# Shaping a minibinder against a bacterial ABM domain-containing protein

Target: MPYIAMNNFQVSADQAEQFEERWRKRRSFLQDVPEFEHFQLLRGDEQEGIVHYVSHSTWASKDAFIDWTHSDSFVQAHRGDPIPKGMLQGHPQLECFDVVHIAD

Starting binder: SEEERKVEIFRKAKAYSPELAIFLIGFWDGYIEEEEVEELLRRFLSEEAAEEFRRLVEEGDFEKILELLKKLFERLGKENPEFREFVERAESFL

The target site combines a helical stretch, including Trp68, Phe74 and His78, with neighbouring strands and loops. The 94-residue binder is mostly helical and initially has no reliable placement there. Every structure here, like every gain, loss or tie, is a computed estimate rather than a measurement.

## R11A/Y31Q/F93A

Does removing an arginine and two loop aromatics help? The substitutions are predicted to be tolerated, without gain. Placement stays uncertain, and the start remains the working design.

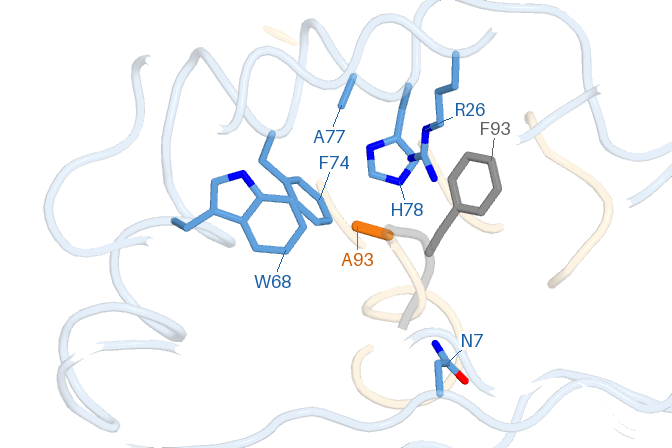
F93A near target Trp68 and Phe74, with the old side chain gray, the new orange and target residues blue. In every panel, a dashed line is a polar contact in that particular model; the discussion ignores those that don't recur across predictions.

## K14A/I22E/D29E

What about making the first two helices more acidic? This design ranks lower, with no dependable contacts to explain why.

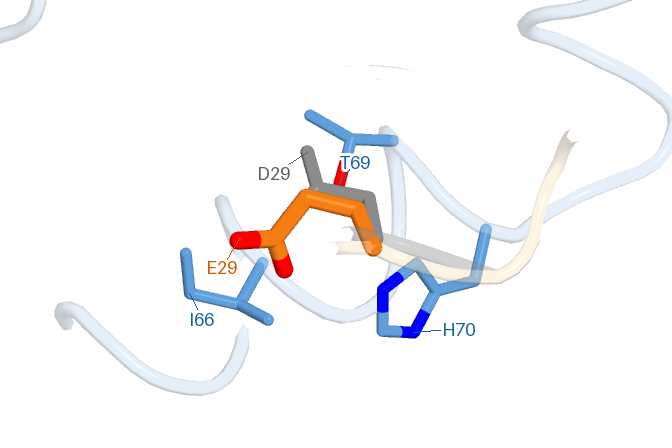
D29E near target Thr69 and His70, with the old binder overlaid on the new pose.

## P18N/E36H/R89K/L94A

How do substitutions in three helices and the last residue fare? They score below the start, and the interface remains undefined.

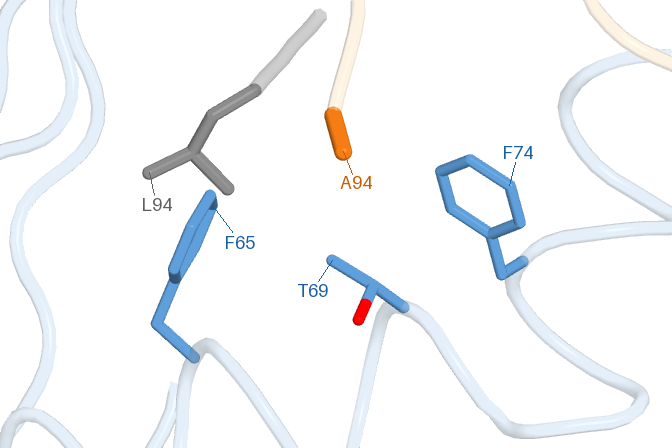
L94A near target Phe65 and Phe74, with the old binder overlaid on the new pose.

## V7Q/K14E/R89K/E91R

Do substitutions near both ends, including two charge reversals, help? The set is predicted to be damaging, for reasons the uncertain structures cannot reveal.

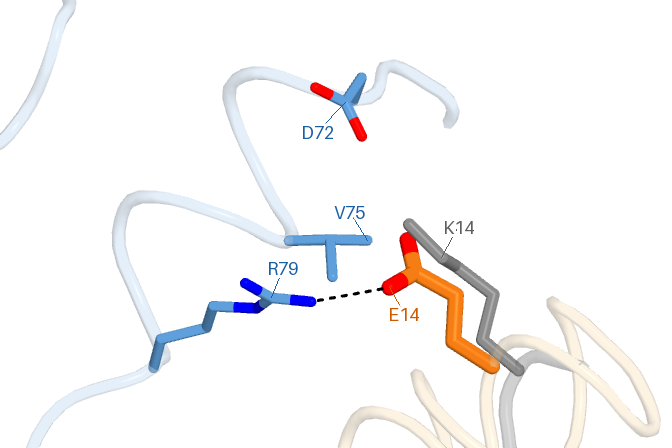
K14E near target Asp72 and Arg79, with the old binder overlaid on the new pose.

## I25V

Can one carbon fewer in helix 2 matter? I25V ranks far higher and becomes the working design. The binder now settles, with its Val25 against target Phe74, Val75 and His78. The shorter hydrophobic side chain plausibly fits this patch better.

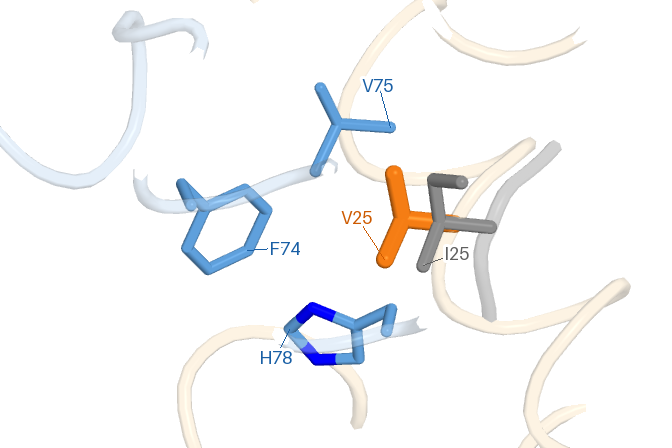
I25V with target Phe74, Val75 and His78.

## K14L/D29E/S92R

What follows from trading lysine for leucine, lengthening an acid and adding arginine to the tail? The design is far inferior by the score and loses its placement. Binder Lys14 had hydrogen-bonded to target His70's backbone, which leucine's side chain cannot do. Arginine may also crowd target Asn7.

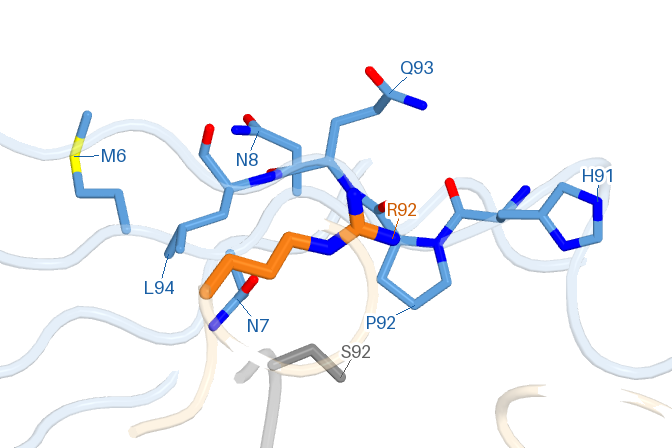
S92R overlaid on the earlier pose, near target Asn7 and Pro92.

## F10D/K14W/V25Y/Y31F

And redistributing the aromatic rings? This scores far below the working design, with no trustworthy pose. Binder Phe10 and Val25 both lay against target Phe74 and Val75, where a charge or extra bulk probably fits poorly.

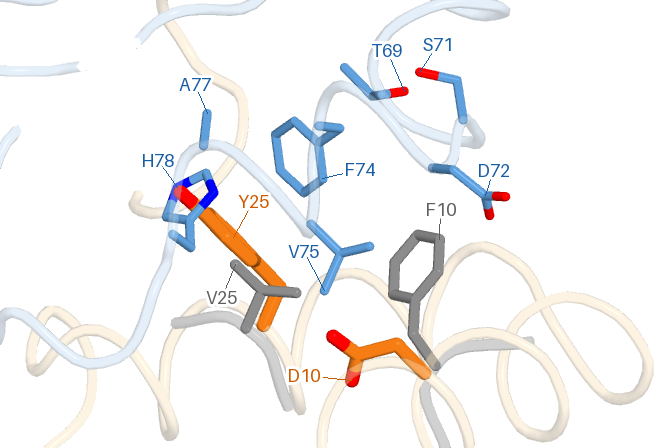
F10D/V25Y overlaid on the earlier pose, near target Phe74, Val75 and His78.

## I22Q/D29E

Does helix 2 benefit from an amide and a longer acid? The pair ranks lower. Binder Glu29 keeps the aspartate's contacts, while Gln22 trades packing against target Phe74 for a hydrogen bond to target Thr69's backbone, possibly a poor exchange.

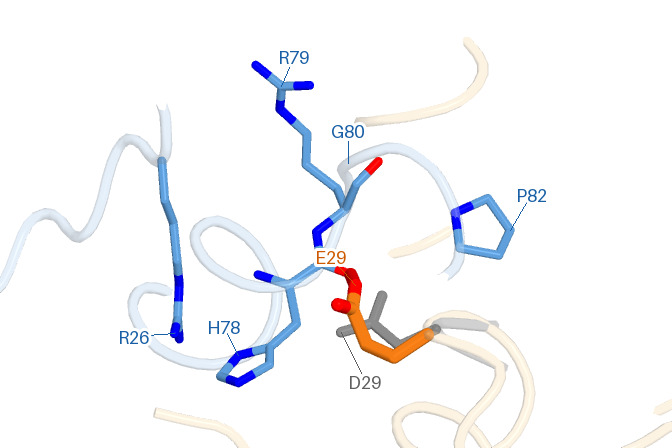
D29E near target His78 and Arg79.

## F10I/I22L/E36M/S92Y

Would a different set of hydrophobic side chains serve? They are predicted to be severely damaging, and placement becomes unreliable. Binder Phe10 and Ile22 both touched target Phe74, so shape may matter there, although no substitution is isolated.

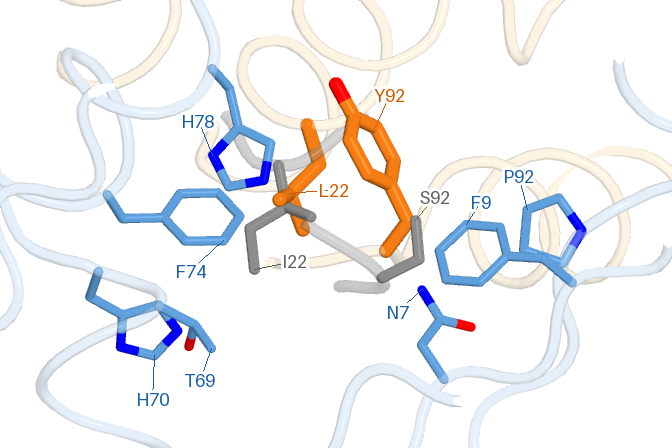
I22L/S92Y with target Asn7, Phe9 and Phe74.

## S92G

What if tail position 92 has no side chain? It scores level with the working design, which is retained. Binder Gly92 only grazes target Asn7, where serine packed, but binder Phe93 gains contacts with target Phe9 and His78, perhaps compensating.

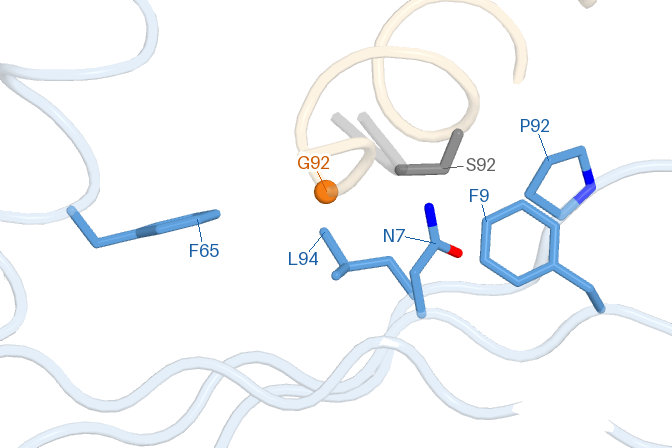
S92G near target Asn7 and Phe65.

## F10Y/E36D/E91R/S92N

How do three modest substitutions and a charge reversal fare? They rank far lower, leaving no definite pose. The added hydroxyl may disturb binder position 10's packing against target Phe74, but the tail also changes beside target Asn7.

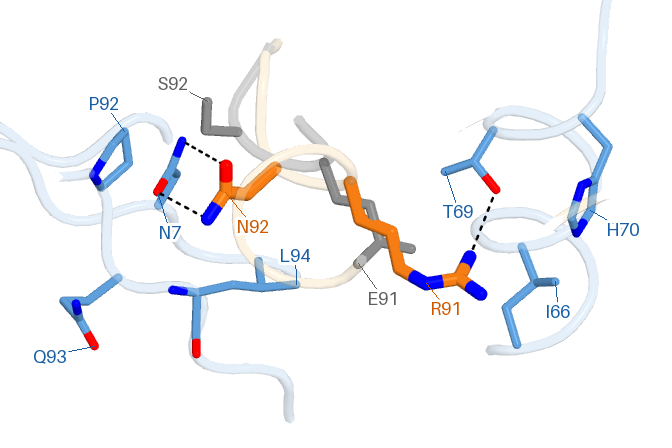
E91R/S92N near target Asn7 and Leu94.

## F10K/P18R/E36K/E85Y

Is a more positive binder preferable? This one is far inferior by the score and cannot be placed reliably. Binder Phe10 and Pro18 both rested on target His70, and flexible, charged replacements may not reproduce that packing.

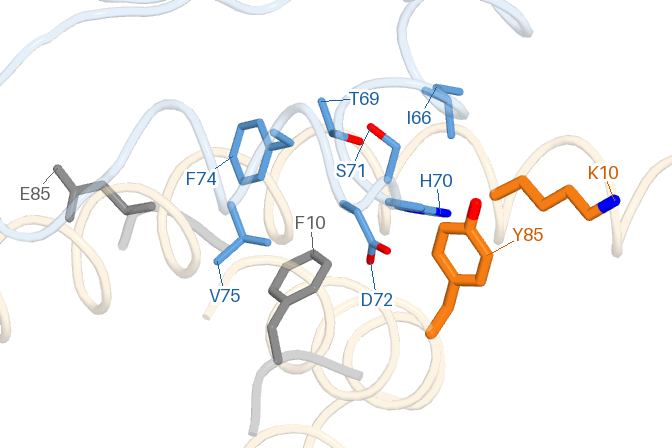
F10K/E85Y overlaid on the earlier pose, near target His70 and Phe74.

## E3Q/F10L/I22W/L94N

What about moving aromatic bulk to helix 2 and putting amides at both ends? The design scores below the working design. Binder Trp22 reaches target Trp68, but the pose shifts and salt bridges from binder positions 3 and 11 disappear. Binder Asn94 also gives up leucine's contacts with target Trp23 and Leu30 for others, and the losses apparently outweigh the gains.

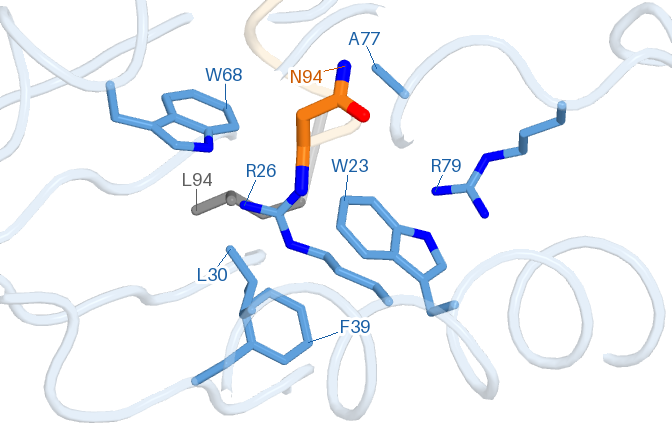
L94N near target Trp23, Arg26 and Trp68.

## F93V/L94P

What does ending the chain in valine and proline do? The pair is predicted to be advantageous and is carried forward. Where binder Phe93 touched target Trp68, valine also reaches target Leu30, Phe39, Ser57 and Trp59, suggesting that a compact side chain enters this largely hydrophobic pocket more easily. Binder Pro94 leaves target Trp23 and Leu30 for Trp68 and Ala77, and its backbone hydrogen-bonds to target Arg26.

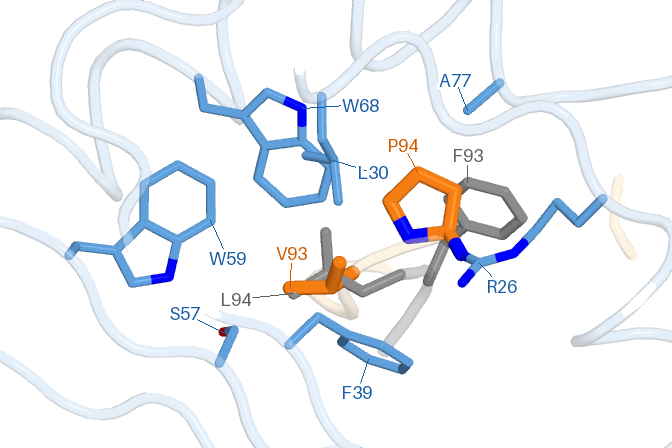
F93V/L94P with target Arg26, Phe39, Trp59 and Trp68.

## E3K/D29K/R89Y

Can two acids become lysines while helix 6 gains a tyrosine? The result ranks higher and becomes the working design. In a shifted pose, binder Tyr89 packs against target Phe74, His78 and Pro92, whereas arginine met target His91 and Pro92. This may offset the likely repulsion of binder Lys3 and Lys29 by target Arg79 and Arg22, respectively.

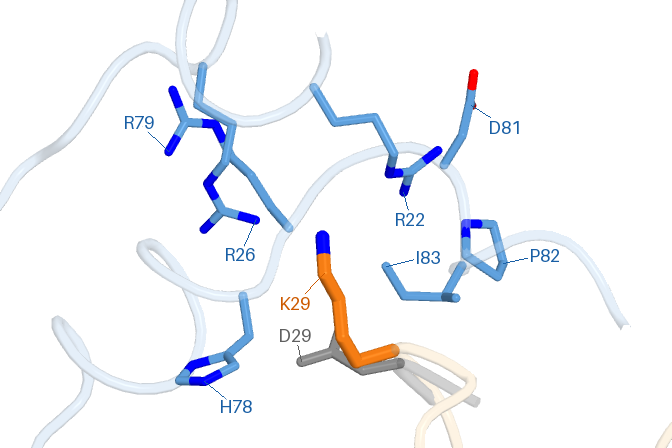
D29K near target Arg22, His78 and Ile83.

## R5E/K29A/E91I/S92A

What comes of a charge reversal in helix 1 and three nonpolar replacements? The design is far superior by the score, and all four are kept. The pose shifts again. Binder Ile91 packs against target Phe65, Thr69 and Leu94, where glutamate merely brushed the last of these. Binder Ala29 sheds the charge beside target Arg22 while keeping the backbone hydrogen bond to target Ile83. Binder Ala92 bonds through its backbone to target His78, and binder position 5 makes no lasting contact. Better burial and reduced repulsion may both contribute.

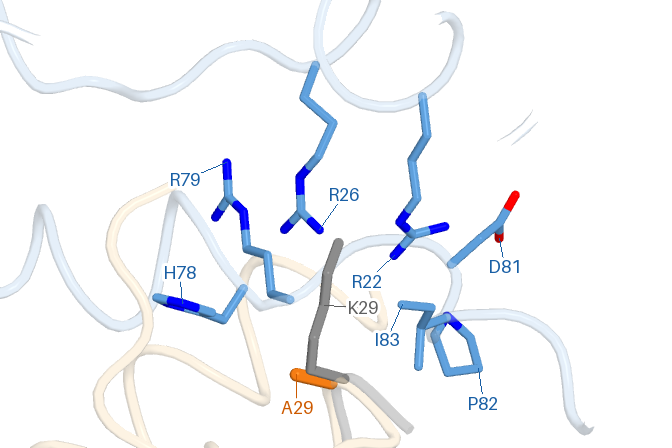
K29A near target Arg22, His78 and Ile83.

## E35F/I91G/V93W

Do two new aromatics and a glycine help? They are predicted to be strongly damaging. Binder Phe35 loses the salt bridge to target Lys85, and binder Gly91 forfeits isoleucine's packing. Binder Trp93, perhaps too large for valine's pocket, lies against target Phe65, Thr69 and Leu94 instead.

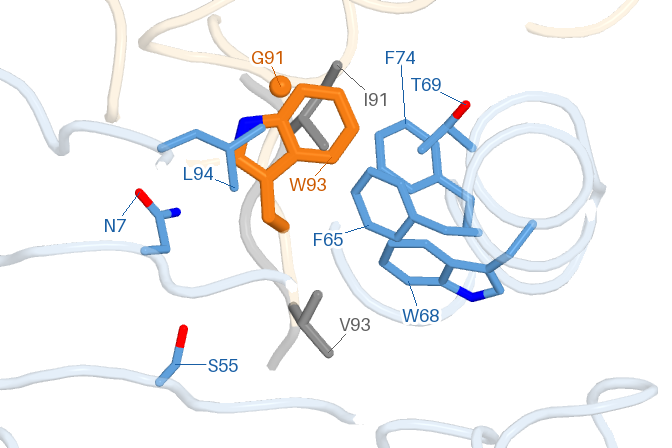
I91G/V93W near target Phe65, Trp68 and Leu94.

## K14M/A29M/E36R/V93R

And two methionines with two arginines? This scores far below the working design. Binder Arg93 abandons the pocket, which probably disfavors a long, charged side chain. Binder Met14 and Arg36 lose hydrogen bonds to target His70 and His91, respectively, while binder Met29 keeps alanine's contacts.

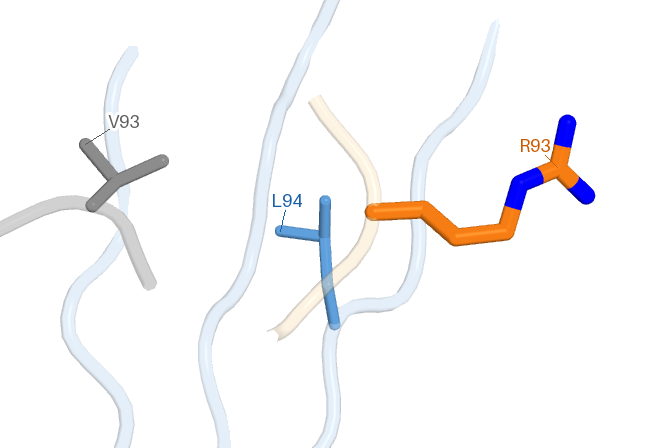
V93R near target Leu94, with the old binder overlaid on the new pose.

## What this target wants

The best design carries E3K/R5E/I25V/D29A/R89Y/E91I/S92A/F93V/L94P, ranks far higher than the start and has a confidently predicted interface.

Final binder: SEKEEKVEIFRKAKAYSPELAIFLVGFWAGYIEEEEVEELLRRFLSEEAAEEFRRLVEEGDFEKILELLKKLFERLGKENPEFREFVEYAIAVP

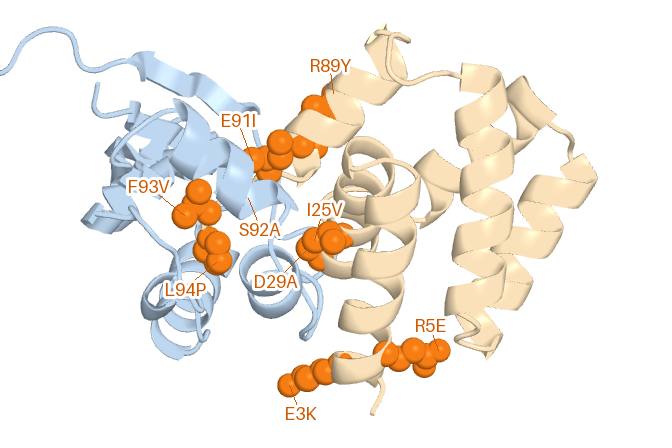
The final complex, with the target pale blue, the binder pale orange and substituted side chains as orange spheres.

The predictions favor two hydrophobic anchors. On the binder's helices, aromatic Phe10 and compact Val25 cover target Phe74 and Val75, supported by binder Ile22. In the binder's tail, branched Ile91 meets target Phe65 and Leu94, small Val93 sits among target Phe39, Trp59 and Trp68, and Pro94 rests against target Trp68.

Around these, the favored design keeps binder position 29 small and neutral, with salt bridges from binder Arg11 to target Asp72 and from binder Glu35 to target Lys85. The predictions disfavor designs that replace binder Phe10, put a ring at 25, strip the side chain from 91, enlarge 92, or place tryptophan or arginine at 93, although each of these warnings comes from substitutions made in combination.